Side-chain changes in a minibinder against a cyclic nucleotide-binding domain

A tyrosine on a long helix was the most distinctive residue of the site, offering both a broad ring and a hydroxyl group. The target was a cyclic nucleotide-binding domain-containing protein from an Acidobacteriota bacterium, and the binder was a three-helix design of 65 residues. All structures, and every gain, loss or tie described here, were computed rather than measured.

Target sequence: MQHTITSERLEDRCFRDILLNLVPGLPPAAASSLSCAPELRNYGIGDLIIREGEPSEGIFLLISGIAQTSISKNGLQTKQVSLHQISAPAVLGLAGTMLAQPSTVTISALKAAETAFISRAQFLQVLAQFPQAGLAFSQLIATELAHTYSHLSQLRGSPRMGSASAPAR

Starting binder: DEEEEEETKKLKKILIEFLKKFIKVFKEFGNPKAVKKMEELLDAIEKNPHLSEELLRELIAVLFQ

A model of the two together, with the target as the first chain:
């Protein structure tokens, strides 16, 4: 099948609008550049979207479905520790792509997933052209991490962290 | 026991090293509020000897998702 320029379903407004909602402070021009001709990638249940230890080749916008993060224990593939479920919409692979680091987690499709993939080269080009985009993505990471720490450390009513006698209910 | 403490130390080290890399990146973008947030988090993690393995894994997962 031959693609034409008139075939712009996801990149028209859906993908751009999702990015603008997911990333506070992302300039509209940067969102438009990121949503220009993204590669659509679909995953079935159990498919790997990102493999632990693999080079970070770009970011994924999870448009539909549910992803599952996991980490191997002691480097053994058969010993996976499940961590988070991630419901669409979400951005995946951001940290590894921004830092040029291999992923420290595996992300798989827990439910059939539709994604839009943005290569690292394109992502970095947009960050170079729009420094405010780098600020926005960095701030997203900082905010989510601080919120997670505050939430989990505030669960001292969930004293699994070494308190004896933790209440069951 | 000893193995869980060793795993916790490894996870903490990984998290600290990546937080430091992110702080560097945030400084290059000139985002002092994000830098302050991340520096406060780094300090809290470095100074807390009782961080659970579960908390550390959750933070790593949020960071690298």
């Amino acid at each position: 099948m031959q693609h034409t320029i008139t075939s712009e379903r996801l990149e028209d407004r859906c993908f751009r609008d999702i990015l603008l909602n997911l990333v506070p402070g992302l300039p509209p021009a940067a969102a438009s550049s990121l949503s220009c001709a993204p590669e659509l990638r679909n995953y079935g249940i159990g498919d790997l979207i990102i493999r632990e230890g693999e080079p970070s080749e770009g970011i994924f916008l999870l448009i539909s479905g549910i992803a599952q993060t996991s980490i191997s224990k002691n480097g053994l593939q058969t010993k996976q520790v499940s961590l988070h479920q991630i419901s669409a919409p979400a951005v995946l692979g951001l940290a590894g792509t921004m830092l040029a680091q291999p992923s420290t987690v595996t992300i798989s499709a827990l439910k059939a997933a539709e994604t839009a993939f943005i290569s690292r080269a394109q992502f970095l080009q947009v960050l170079a052209q729009f420094p405010q985009a780098g600020l926005a993505f960095s701030q997203l990471i900082a905010t989510e991490l601080a919120h997670t720490y505050s939430h989990l450390s505030q669960l001292r009513g969930s004293p699994r962290m070494g308190s004896a006698s933790a209440p069951a209910r | 026991d000893e193995e869980e403490e060793e795993e916790t130390k490894k996870l903490k080290k990984i998290l600290i090293e990546f937080l430091k890399k992110f702080i560097k990146v945030f400084k290059e973008f000139g985002n002092p509020k994000a830098v302050k947030k991340m520096e406060e988090l780094l300090d809290a993690i470095e100074k807390n000897p009782h961080l659970s393995e579960e908390l550390l894994r959750e933070l790593i997962a949020v960071l690298f998702q």

Below, residues numbered up to 65 belong to the binder and higher numbers to the target. At the start, the binder's second and third helices lay against target Leu145 and Tyr149, while phenylalanines on its first helix covered Ala95, Leu99 and their neighbours. Each trial was made on the best design so far, called the parent.

1. What Ala44Phe produced was weaker predicted binding. The alanine, on the second helix, had rested against target Tyr149, and the phenylalanine touched only that same residue. Aromatic rings can pair well, but this one found no additional partner and may have been too bulky. The parent was kept.

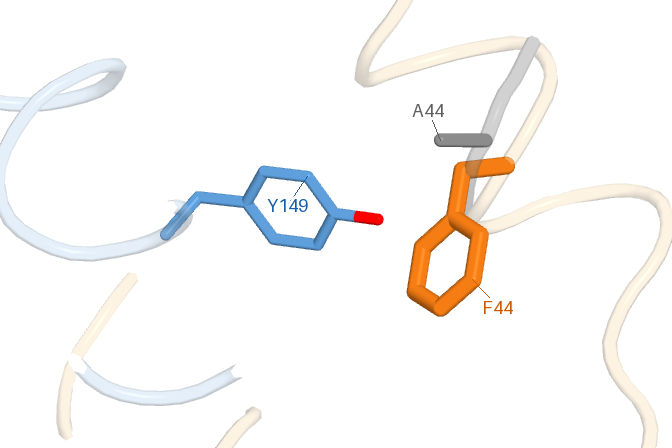
Ala44Phe beside target Tyr149, with the old side chain in gray, the new one in orange and the target in blue. These views use one predicted model apiece and draw its polar contacts as dashes; only those that persist from model to model count as bonds in the text.

2. Lys47Glu yielded a binder predicted to grip the target about as firmly as the parent. Neither side chain at this second-helix position made lasting contact with the target, which probably explains why reversing the charge mattered so little. The change was not retained.

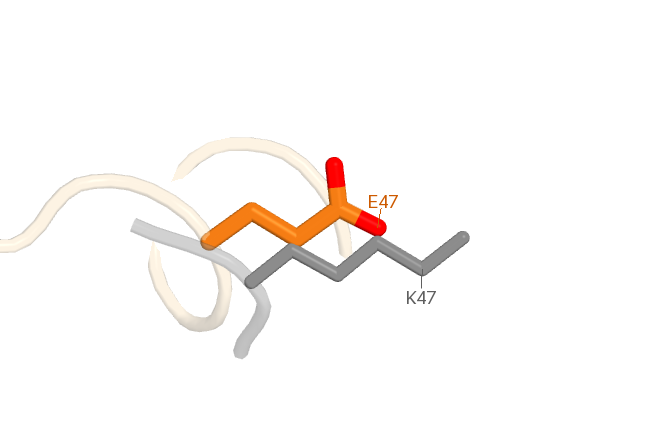
Lys47Glu, with no target residue near enough to be drawn.

3. Against the parent, the variant combining Phe22Tyr, Leu51Met and Glu58Met lost on predicted affinity. Tyr22, on the first helix, kept the contacts with Ala95, Leu99 and Ile141, but brought a hydroxyl into nonpolar surroundings. Met51, in a loop, engaged Tyr149, which the leucine had only grazed. Met58, on the third helix, packed against Leu83, His84 and Leu152 but gave up the glutamate's hydrogen bond to His84. Either the added hydroxyl or the lost bond could have been costly, and all three changes were dropped.

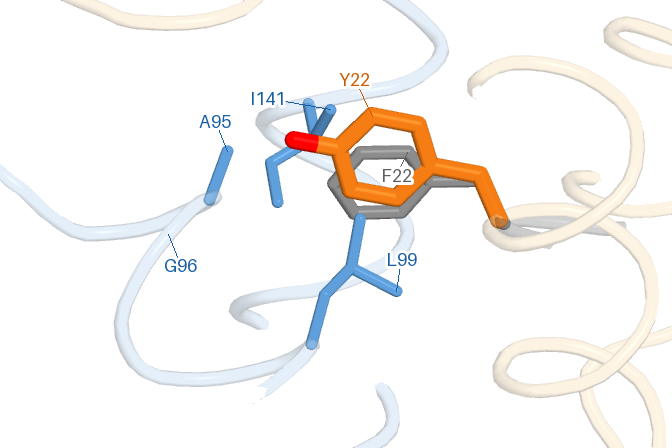
Phe22Tyr among target Ala95, Gly96, Leu99 and Ile141.

4. Leu59Ile resulted in weaker modelled binding. From the third helix, the leucine had reached Leu145, Thr148 and Tyr149. The isoleucine lost Thr148, and binder Leu55 also lost contact with Tyr149. Isoleucine is equally hydrophobic but branches nearer the backbone, so shape appeared to matter here. Leucine stayed.

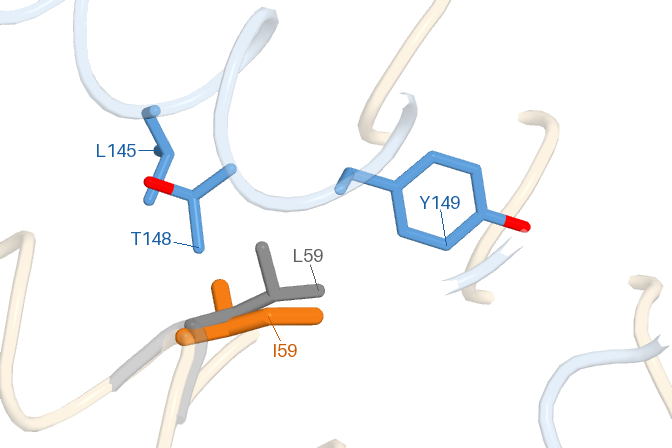
Leu59Ile against target Leu145, Thr148 and Tyr149.

5. Phe22Arg, Ile60Leu and Phe64Leu together gave a binder expected to hold the target far less firmly. No reliable bound arrangement emerged, so the new contacts were unknown. In the parent, Phe22 had occupied the patch around Leu99, while on the third helix Ile60 had brushed Ile71 and Thr104, and Phe64 had lain against Ala95, Thr104 and Val105. Charging one hydrophobic contact while shrinking another was a plausible cause, though the effects could not be separated. The set was discarded.

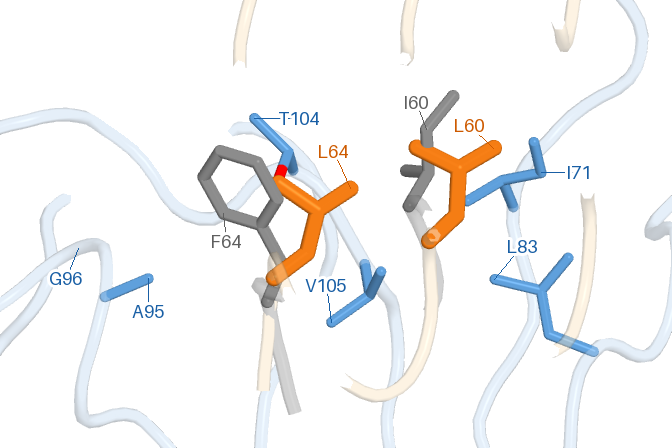
Phe64Leu and Ile60Leu with target Ile71, Leu83, Ala95, Gly96, Thr104 and Val105.

6. The Ala44Gly variant roughly tied with the parent on computed affinity. Without the methyl group, only a faint contact with Tyr149 remained. Taken with the first trial, this suggested that the position contributed little and accepted a small residue more readily than a large one. Alanine was kept.

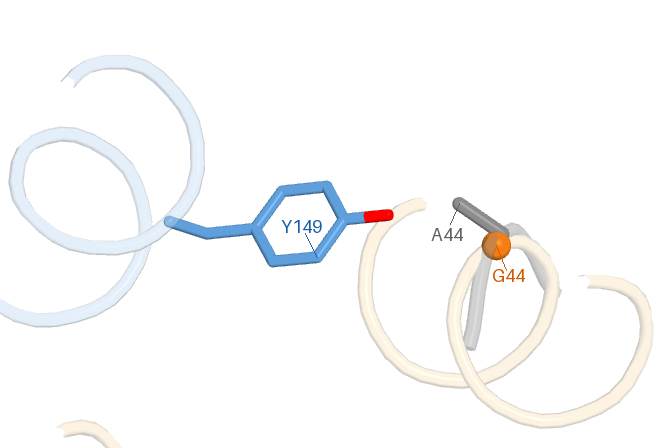
Ala44Gly beside target Tyr149.

7. What Phe64Thr produced was much weaker predicted binding. The ring had spanned Ala95, Thr104 and Val105, whereas the threonine reached only Val105. A new hydrogen bond from binder Gln65 to the backbone of Val91 did not compensate. This lone change marked Phe64 as an anchor, presumably because a small polar side chain could not fill its space, and the parent stood.

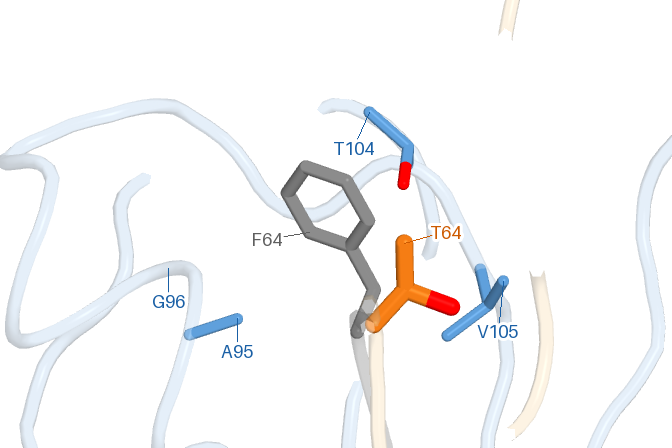
Phe64Thr with target Ala95, Gly96, Thr104 and Val105.

8. Lys10Arg yielded a binder predicted to grip the target more firmly. The lysine, on the first helix, had made no persistent contact, while the arginine lay against Asn74 in a target loop. Its longer reach and flat guanidinium group probably suited this polar edge of the site. The variant became the parent.

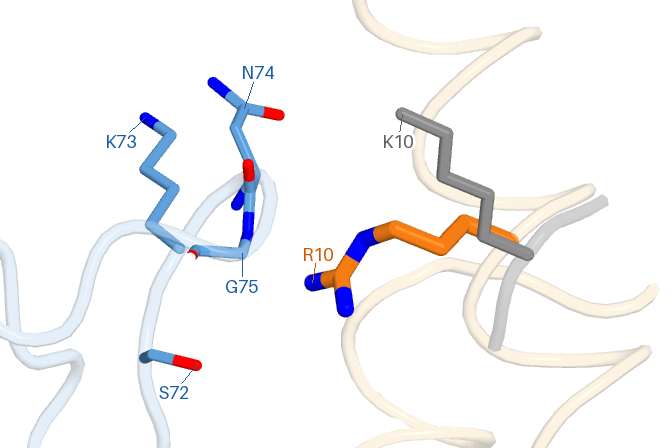
Lys10Arg near target Ser72, Lys73, Asn74 and Gly75.

9. Against this parent, Glu7Gln drew about level on modelled affinity. Both side chains, early in the first helix, hydrogen-bonded to the backbone of Asn74, although the packing shifted from Asn74 to Lys73. An amide could evidently maintain the bond, so the negative charge seemed dispensable. The change was not adopted.

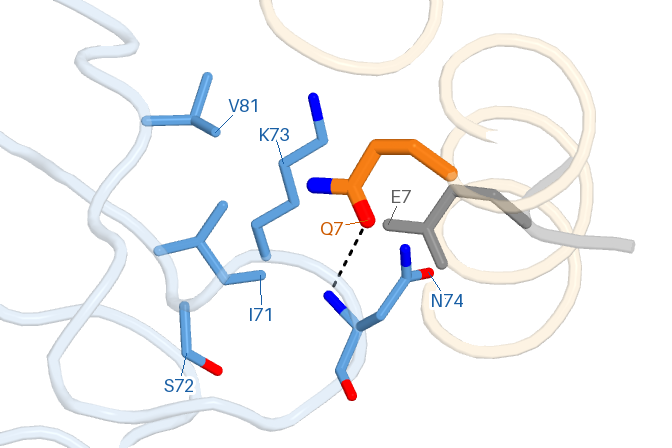
Glu7Gln with target Ile71, Ser72, Lys73, Asn74 and Val81.

10. Ala34Pro with Glu58Asp left predicted binding essentially unaltered. Near the start of the second helix, where proline is often tolerated, Pro34 settled against Leu135, Ser138 and Gln139, in a region the alanine had only skimmed. The shorter Asp58 preserved the hydrogen bond to His84 and the contact with Leu152. Elsewhere, binder Lys21 lost its hydrogen bond to Gln101, so gains and losses may have cancelled. Neither change was kept.

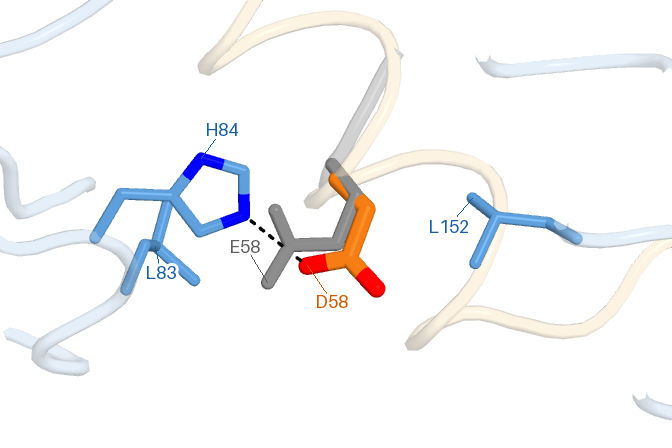
Glu58Asp with target Leu83, His84 and Leu152.

11. Asn48Lys, Leu59Glu and Gln65Met gave a binder expected to hold less firmly than the parent. Lys48, in a loop, put a positive charge close to target Arg156. Glu59 hydrogen-bonded to Thr148 but gave up the leucine's packing against Leu145 and Tyr149. The terminal Met65 kept the contact with Ile86 and the backbone bond to Gly93, but lost a hydrogen bond to His84. Each was a plausible liability, and all were set aside.

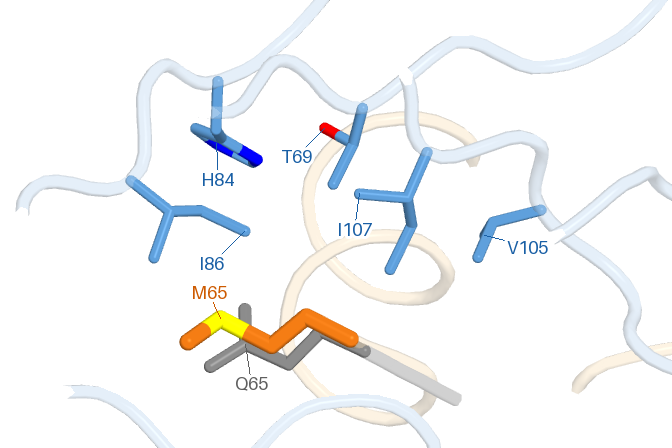
Gln65Met with target Thr69, His84, Ile86, Val105 and Ile107.

12. The variant carrying Arg10Gln and Leu41Asn fell behind on computed affinity. Gln10 lost the arginine's contact with Asn74. On the second helix, Asn41 hydrogen-bonded to the backbone of Ala142 and touched Leu145 and Ala146, but no longer met Tyr149. Binder Val62 and Leu63 also lost contact with Leu145. The new bond probably could not offset both the missing arginine and the thinner hydrophobic packing. The parent remained.

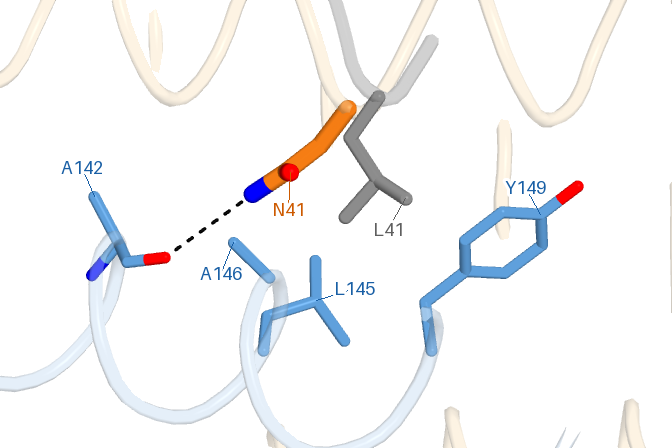
Leu41Asn with target Ala142, Leu145, Ala146 and Tyr149.

13. What Phe29Ile and Leu55Glu together produced was tighter predicted binding. At the end of the first helix, Ile29 kept Gly134 and exchanged the ring's contacts with Met98 and Leu127 for Leu135. On the third helix, Glu55 retained Leu152 but released Tyr149, which binder Leu51 now engaged. The acid may have suited the nearby target Arg156, but the contacts did not show which change helped. Both were carried forward.

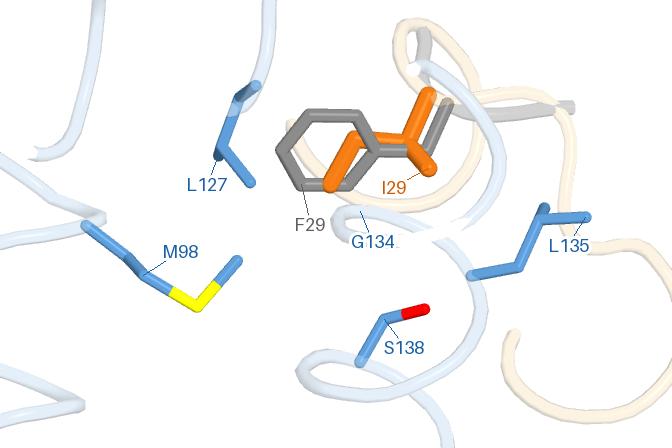
Phe29Ile with target Met98, Leu127, Gly134, Leu135 and Ser138.

14. Ala44Phe combined with Val62Arg yielded a binder predicted to grip less firmly. Phe44 again touched only Tyr149, and its neighbour Ile45 lost contact with that ring. On the third helix, Val62 had fitted against Glu144 and Thr148; the arginine met His84 instead and formed no salt bridge with Glu144. Since Phe44 had already been unfavourable alone, the arginine's share was uncertain. Both were dropped.

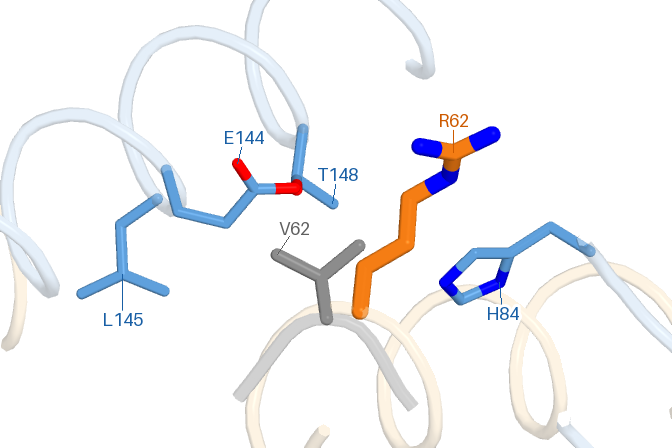
Val62Arg with target His84, Glu144, Leu145 and Thr148.

15. Against the parent, Lys37Tyr lost on modelled affinity. The lysine, on the second helix, had lain along Ala142 and Ala146. The tyrosine touched Ala142 and Thr143 instead, and binder Leu41 also lost Ala146. A rigid ring may have fitted this stretch of helix less well than a flexible chain. The change was not kept.

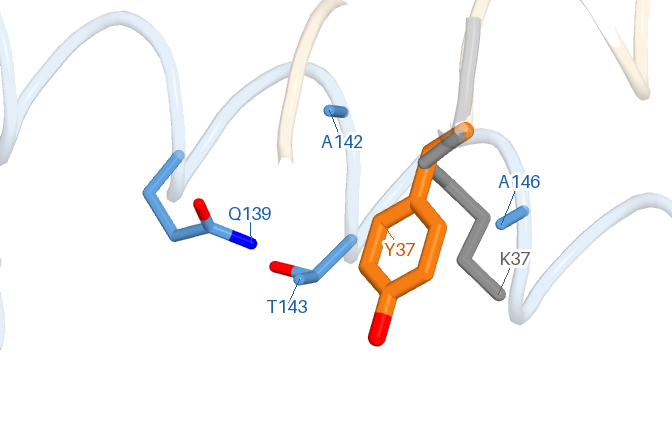
Lys37Tyr with target Gln139, Ala142, Thr143 and Ala146.

16. Phe18Gly, Val35Thr and Lys37Glu together resulted in tighter computed binding. Gly18, on the first helix, surrendered the ring's contacts with Leu99, Gln101 and Thr104, and position 35, on the second, stayed clear of the target. Glu37 traded the lysine's packing for a hydrogen bond to Gln139, which binder Asn31 ceased to bond with. Arg10 gained a bond to the backbone of Ser72, and binder Leu19 reached Leu145. The new contacts may have outweighed the lost ring, but no single change could be credited. All three were retained.

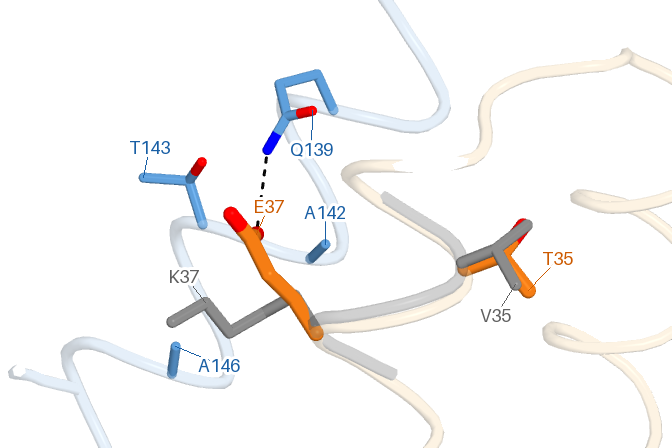
Lys37Glu and Val35Thr with target Gln139, Ala142, Thr143 and Ala146.

This last variant was the best overall, carrying Lys10Arg, Phe18Gly, Phe29Ile, Val35Thr, Lys37Glu and Leu55Glu. Its predicted binding was far stronger than that of the starting design, and its confidently modelled interface included a salt bridge between Glu55 and target Arg156.

Final binder: DEEEEEETKRLKKILIEGLKKFIKVFKEIGNPKATKEMEELLDAIEKNPHLSEEELRELIAVLFQ

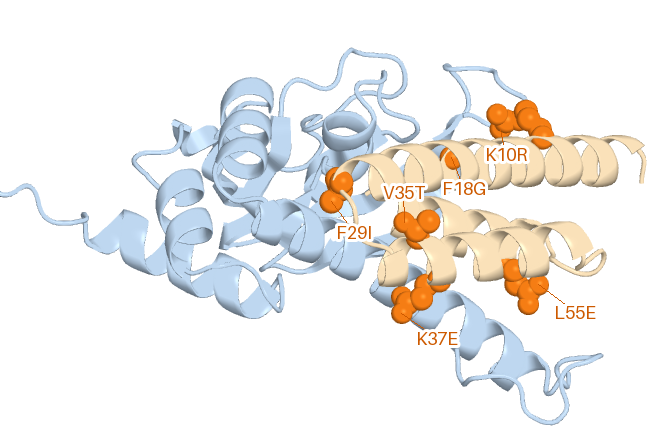
The final complex, with the target in pale blue, the binder in pale orange and the side chains that differ from the start as orange spheres.

The predictions favoured a closely fitted hydrophobic centre. The clearest preferences were for a large ring at binder position 64, against Ala95, Thr104 and Val105, and for leucine at 59, against Leu145, Thr148 and Tyr149. Phe22, Leu41 and Val62 were also worth keeping, although they were only changed alongside other residues. At the rim, the predictions favoured polar side chains with a partner in reach: arginine at 10 beside Asn74, a hydrogen-bonding residue at 7 and, less certainly, acids at 37, 55 and 58, near Gln139, Arg156 and His84 respectively. Ile29 belonged to an improved design, and the ring at 18 appeared dispensable. The features to avoid were aromatic bulk at 37 or 44, a small polar residue at 64, isoleucine at 59 and, more tentatively, polar groups in the hydrophobic centre or positive charge beside Arg156.